Editing a nanobody against a bacterial lipocalin-like protein

A tyrosine on a loop, flanked by an aspartate and a threonine, is the landmark of this binding site. The target is a lipocalin/cytosolic fatty-acid binding domain-containing protein from a Gammaproteobacteria bacterium, and the binder is a nanobody of 124 residues. Nothing here is measured: every structure and outcome is a computed prediction.

Target sequence: MTNLRGTWYAVGVSGDTQAGQMDETVRCKIVVSSTGAIPATGSSCYVRDYTGLSTKSIPSGSLSVSSACAVTGSLRMCQSGTCDTFRVQHAQMAKDYFTFTLVGYYLSDPDVVAFLDVVKQ

Starting nanobody: QVKLEESGGGLVQAGGSLRLSCAASERTLSNYPMAWFRQAPGAEREFVAVISSNDGRAYYADSVKGRFTISRDNAKVTVYLQMNNLKREDTAVYFCAVLRKSSNLDLERRVLYWGQGTQVTVSS

Backbone model:
């Protein structure tokens, strides 16, 4: 099923769960193709931390939704030539099919986690 | 106050080796990634290497891959940079740094604490 096709906006927080410092704010635009793949252009995140605003591109990834409304997948994120993978750990699609919540982590440091509400455009 | 003390710098002939050390003053810093940066005369400071606190994974600038190795001893709260096959372009002040854990991929923006630097000079 490709019920995730479309443009999604995510907002939430991220940070270091080991230190208990969820002090980054996150806003993303995520474009999902009919196959669940993330196209090379069109998707990005803005992240604010104590050093200011930064922008990450999302040049690849995939998301899928199960018949039980679980959302899974990963997003490749890049900034200034450096990339990391964000993996969806827990995500649940709401009954309206326009909203899901997610918890995910970064492969380079799994103590860095994001909590996001994701809403379809 | 947090202190990072670098040591091991000096003068070395091209092709030679040096090992830098950086000791942190507080045990809690063993929970954070640690990194080396360098600044050559007249240049901007640049990333050299970083080592994770969790699993010891290391990442390197392209200019030093295969020649430099970063490692850490969490019991001593110390990070090392083994520099082999040194070249004239490696001449710089080398700075130890402790990084916050963060989603920011611009590593210099993640620096919480800087060392004072140690000079490395590679002669012909």

Residues are numbered sequentially along each chain, without an antibody numbering scheme. The binder starts with its CDR3 loop making most of the contacts, including Arg100 against that target tyrosine, Tyr50. All edits are to the binder, and each mutant is compared with the working design, the best so far.

Q: What happens with N104A and D106N together in CDR3?

A: Predicted affinity falls. Binder Asn104 hydrogen-bonds to target Asp49 and Gln79, which alanine cannot do, while position 106 only grazes Gln79 as either residue. Nearby, binder Leu105 loses its backbone bond to Gln79 and its packing on target Cys83 and Asp84. This mutant cannot tell us which edit is responsible, and neither is kept.

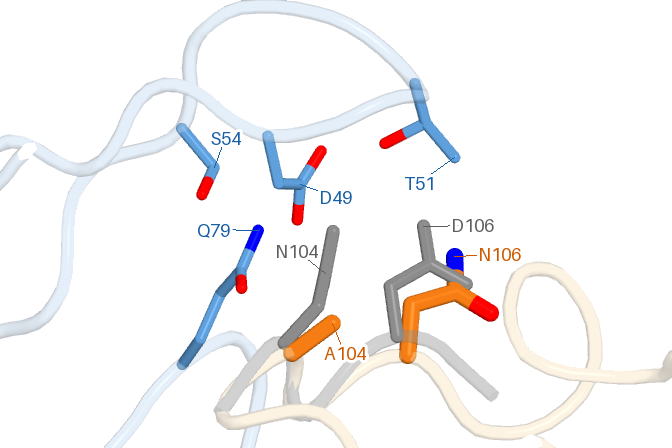
N104A and D106N near target Asp49, Thr51, Ser54 and Gln79, with old side chains gray, new ones orange and target residues blue. Throughout, dashed lines are the polar contacts of just the one model drawn; the text goes by what most predictions agree on, which may be fewer bonds.

Q: What does N104A do alone?

A: Predicted affinity holds about level. The asparagine's hydrogen bonds vanish again, but binder Ser103 gains one to target Ser14, and binder Arg100 moves its salt bridge from target Asp23 to Asp49. Those lost bonds seem dispensable, so the previous loss probably involves D106N, alone or in combination. The working design stays as it is.

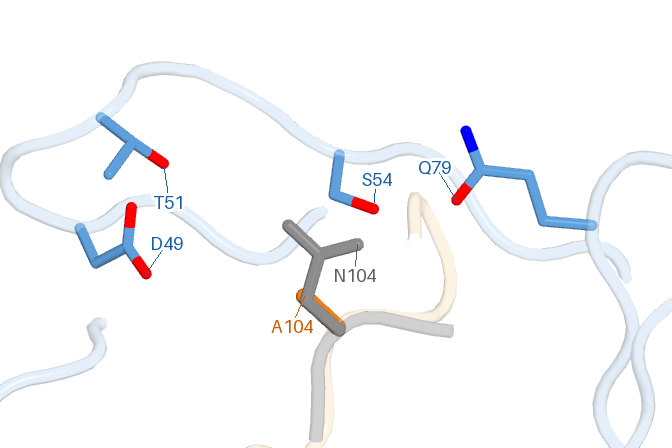
N104A with target Asp49, Thr51, Ser54 and Gln79.

Q: How does N54S in CDR2 fare with K101R in CDR3?

A: There is no clear predicted change. At binder position 54, serine bonds to target Asp111 where asparagine bonds to Asp109. At 101, arginine trades lysine's salt bridge with target Asp111 for bridges with Asp16 and Asp109. The edits may each be neutral or may cancel, and the pair is set aside.

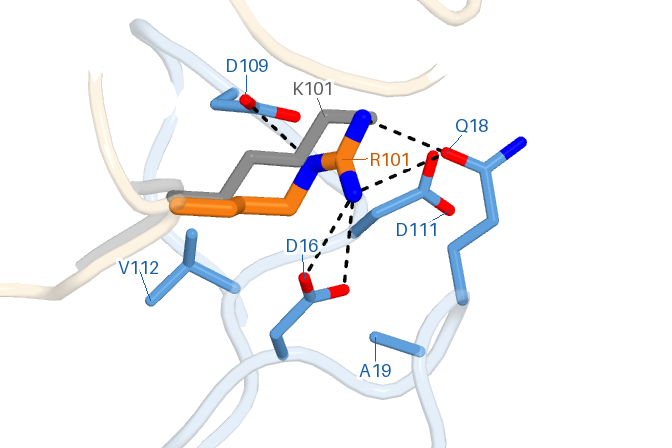
K101R with target Asp16, Gln18, Asp109, Asp111 and Val112.

Q: What comes of Y59L in CDR2?

A: It brings a predicted gain. The binder's tyrosine has no steady contact with the target, whereas leucine packs on target Ser108. Binder Arg57 also gains a hydrogen bond to the backbone of target Leu107. The smaller side chain may let CDR2 settle against this loop. Y59L enters the working design.

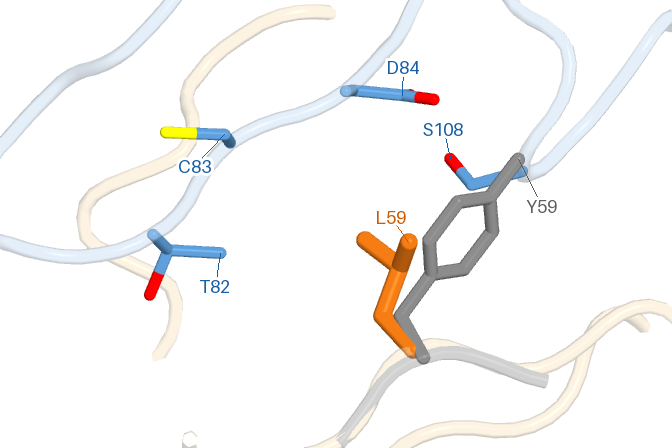
Y59L with target Thr82, Cys83, Asp84 and Ser108, the old binder laid onto the new pose.

Q: What is the effect of K101Y with S103F, both in CDR3?

A: Predicted affinity falls sharply. Binder Tyr101 packs among the target's aspartates but cannot replace lysine's salt bridge to Asp111. Binder Phe103 reaches many target residues, including Val47, Met77 and Phe86, but gives up serine's side-chain bonds to Glu24 and Lys56. Extra packing probably cannot repay leaving charged groups without partners, though either edit could dominate. Both are dropped.

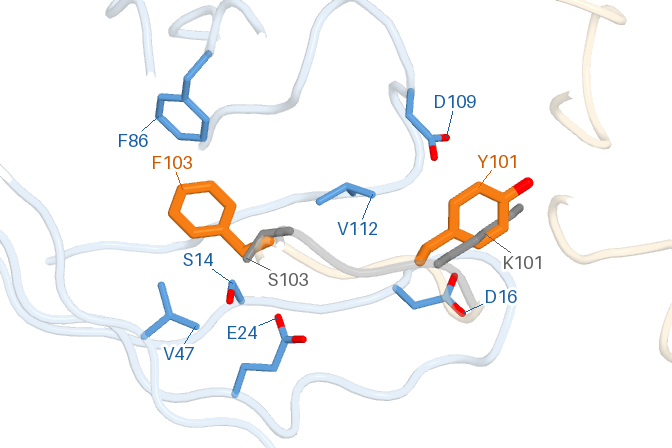
S103F and K101Y with target Ser14, Asp16, Glu24, Val47, Phe86 and Asp109.

Q: What about K101N?

A: The result is a predicted loss. Asparagine hydrogen-bonds to target Asp16 and still packs on Asp109, but the salt bridge to Asp111 is gone. A short, neutral side chain seems a poorer match for this acidic cluster, so the binder keeps its lysine.

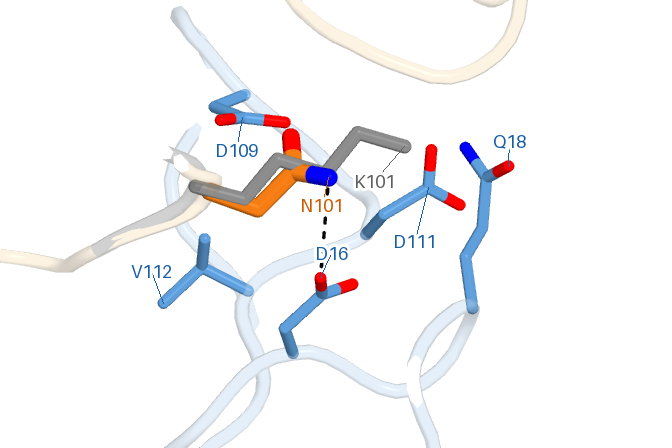
K101N with target Asp16, Gln18, Asp109, Asp111 and Val112.

Q: Where does L59P in CDR2, paired with L105I in CDR3, lead?

A: It leads to a large predicted loss. Proline hardly reaches target Ser108, where leucine packs. Binder Ile105 retains leucine's contacts with target Cys78, Gln79, Thr82, Cys83 and Asp84, and adds Lys56 and Met77. The contacts alone do not explain so large a drop. Proline's rigid ring or isoleucine's branch near the backbone could strain the binder, and neither edit is kept.

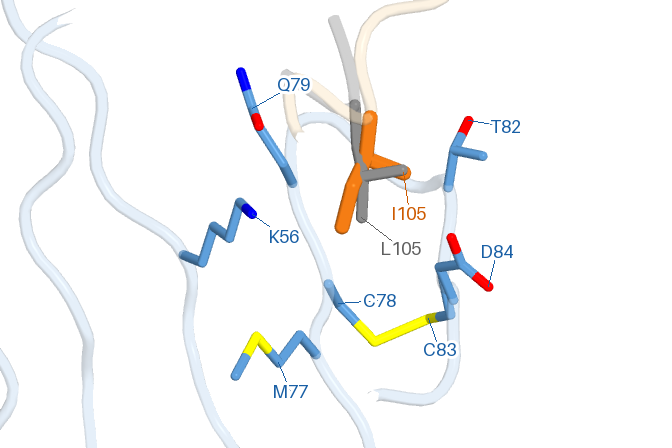
L105I with target Lys56, Met77, Cys78, Gln79, Thr82, Cys83 and Asp84.

Q: How do N54A in CDR2 and L105V in CDR3 turn out?

A: Predicted affinity falls steeply, and the complex cannot be modelled reliably, so the new contacts are unknown. Alanine cannot make binder Asn54's hydrogen bond, at this stage to target Asp111, and valine has less reach than leucine toward target Cys78 and Cys83. Either could matter. The working design is unchanged.

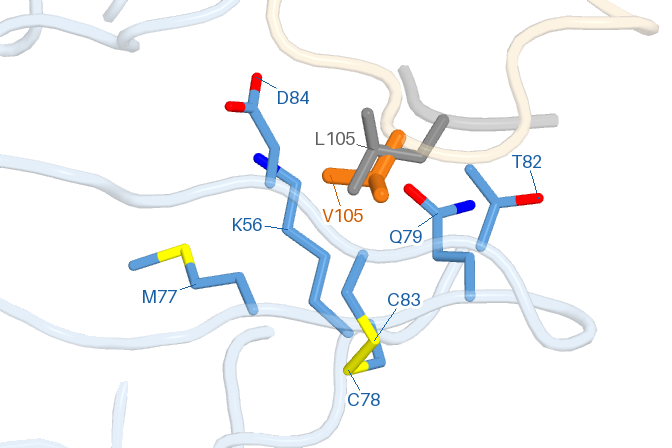
L105V with target Lys56, Met77, Cys78, Gln79, Thr82, Cys83 and Asp84.

Q: What does K101R do by itself?

A: Predicted affinity rises. In place of lysine's bridge to target Asp111, arginine bridges to Asp16 and Asp109, hydrogen-bonds to Gln18 and packs on Asp111 and Val112. Its broad, charged tip plausibly serves several partners at once. N54S may have masked this benefit earlier, although that mutant also lacks Y59L. K101R is carried forward.

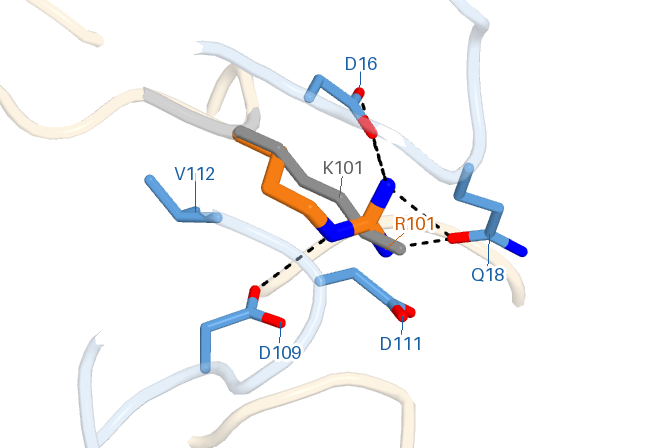
K101R with target Asp16, Gln18, Asp109, Asp111 and Val112.

Q: What follows from R57K in CDR2 with R109M in CDR3?

A: A predicted gain follows. Binder Arg57 bonds to the backbone of target Leu107 and packs on Ser108 and Pro110, while Lys57 simply pairs backbone to backbone with Leu107. Binder Met109 loses arginine's bond to the backbone of target Thr51, but still packs on that residue and keeps a backbone bond to Tyr50.

Elsewhere, binder Ser52 gains a bond to the backbone of target Ser108, binder Asn54 gains one to target Asp109, and binder Leu59 packs on target Asp84. A closer CDR2 fit may explain the gain, but neither edit can claim it alone. Both join the working design.

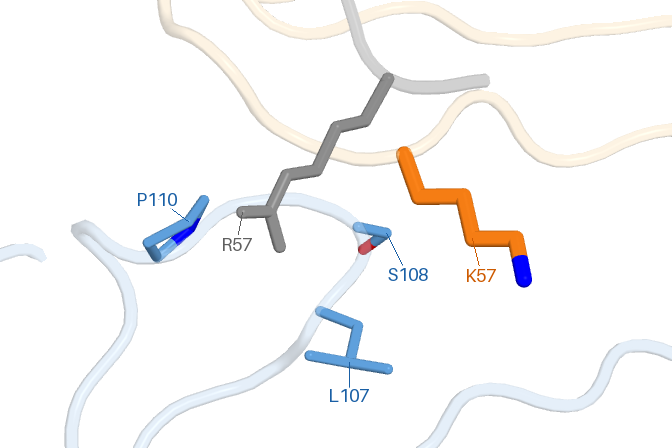
R57K with target Leu107, Ser108 and Pro110.

Q: What does S102Q do in CDR3?

A: Predicted affinity falls. The binder's serine only brushes target Glu24, Tyr50 and Val112. Glutamine reaches target Asp49, but binder Asn104 loses its bonds to Asp49 and Thr51, and binder Met109 loses its bond to Tyr50. The longer side chain seems to disturb its neighbours, so serine stays.

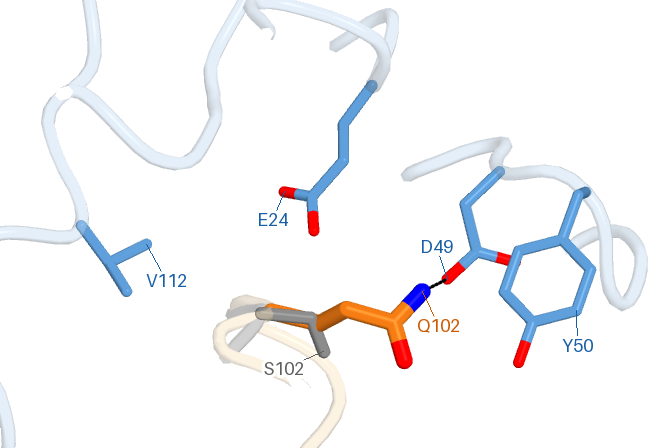
S102Q with target Glu24, Asp49, Tyr50 and Val112.

Q: How does N104F fare in CDR3?

A: The predicted loss is large. Phenylalanine replaces hydrogen bonds to target Asp49, Thr51 and Gln79 with packing on target residues from Val47 to Ser54. Meanwhile binder Arg100 stops packing on target Tyr50, and binder Ser103 and Leu105 lose bonds to target Lys56 and Gln79, respectively. Since alanine is tolerated here in the starting design, bulk is a likelier cause than the asparagine's missing bonds. Asparagine is retained.

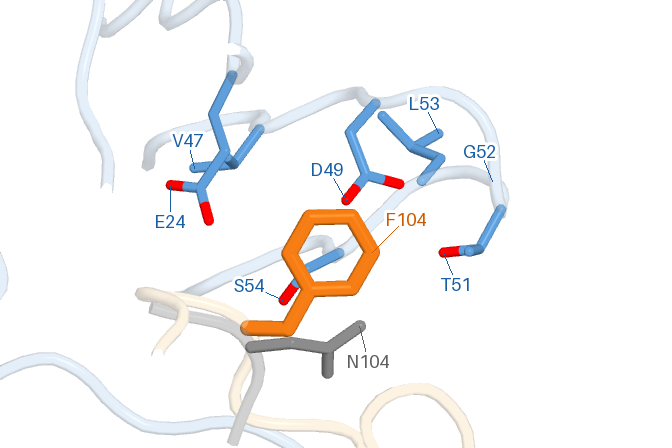
N104F with target Glu24, Val47, Asp49, Thr51, Gly52, Leu53 and Ser54.

Q: What happens with N54D in CDR2?

A: It gives a predicted loss. Binder Asn54 hydrogen-bonds to target Asp109 and Asp111, whereas aspartate, nearly the same shape, puts a negative charge beside Asp111. Binder Ser52 and Lys57 also lose their bonds to the backbone of this target loop. Repulsion is the likely cause, and the edit is dropped.

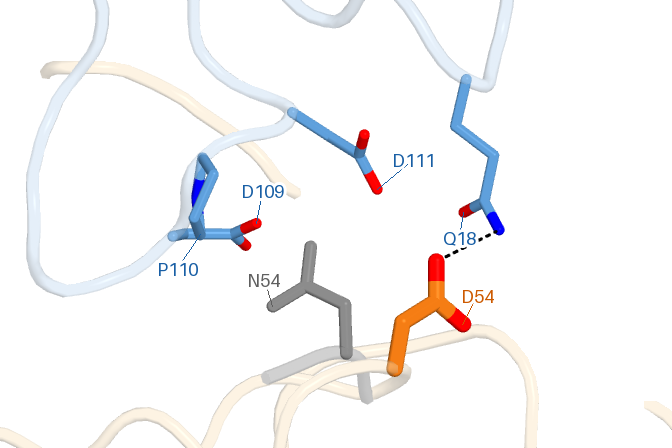
N54D with target Gln18, Asp109, Pro110 and Asp111.

Q: And G56R, also in CDR2?

A: Predicted affinity falls. The binder's glycine lightly touches the target loop from Leu107 to Pro110, and arginine finds no steady partner. Binder Ser52, Asn54 and Lys57 each lose a bond to that loop. Glycine may allow a turn or a close approach that arginine does not, and it stays.

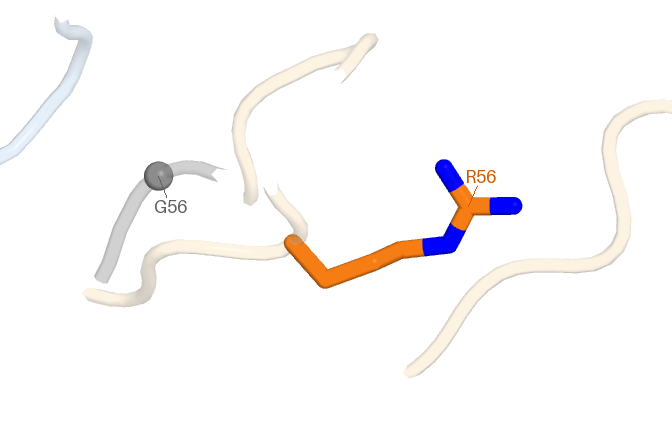
G56R, with the old binder laid onto the new pose and no target residue close enough to draw.

Q: What does K57L do in CDR2?

A: Predicted affinity is essentially unchanged. Leucine keeps the backbone pairing with target Leu107 and adds packing on it. A backbone bond needs no particular side chain, which may explain the tolerance. The working design keeps lysine.

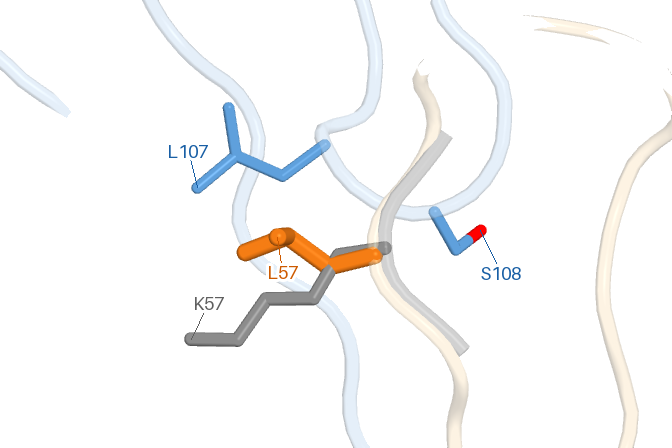
K57L with target Leu107 and Ser108.

The best design overall carries R57K, Y59L, K101R and R109M. It shows a large predicted gain over the start, and its interface is modelled with confidence.

Final nanobody: QVKLEESGGGLVQAGGSLRLSCAASERTLSNYPMAWFRQAPGAEREFVAVISSNDGKALYADSVKGRFTISRDNAKVTVYLQMNNLKREDTAVYFCAVLRRSSNLDLEMRVLYWGQGTQVTVSS

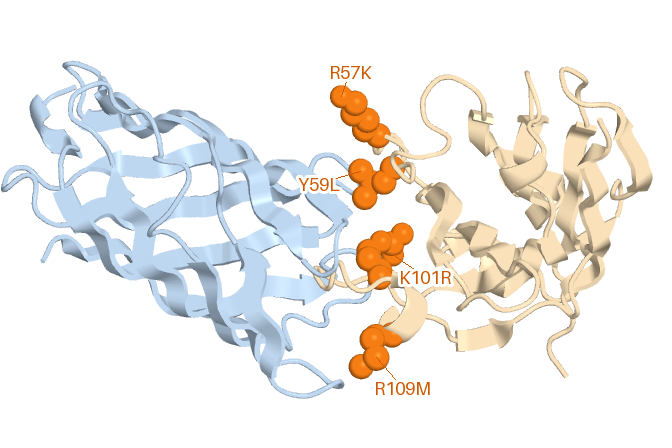
The final complex, with the target pale blue, the binder pale orange and side chains that differ from the start as orange spheres.

For this target, the predictions favor arginine at binder position 101, facing target Asp16, Asp109 and Asp111, and a neutral hydrogen-bond donor such as asparagine at 54. They favor CDR2 lying close to target Leu107 and Ser108, with glycine at 56, lysine or leucine at 57 and leucine at 59.

In CDR3, the favored design has Arg100 and Met109 against the target's Tyr50 loop, Ser103 bonded to target Glu24 and Lys56, and Leu105 against target Cys78 and Cys83. Binder positions 100, 103, 105, 106 and 109 are never edited alone, so their exact needs are less certain. Small side chains suit 102 and 104. The predictions argue against bulk at those positions, arginine at 56, a negative charge at 54 and removing the positive charge at 101.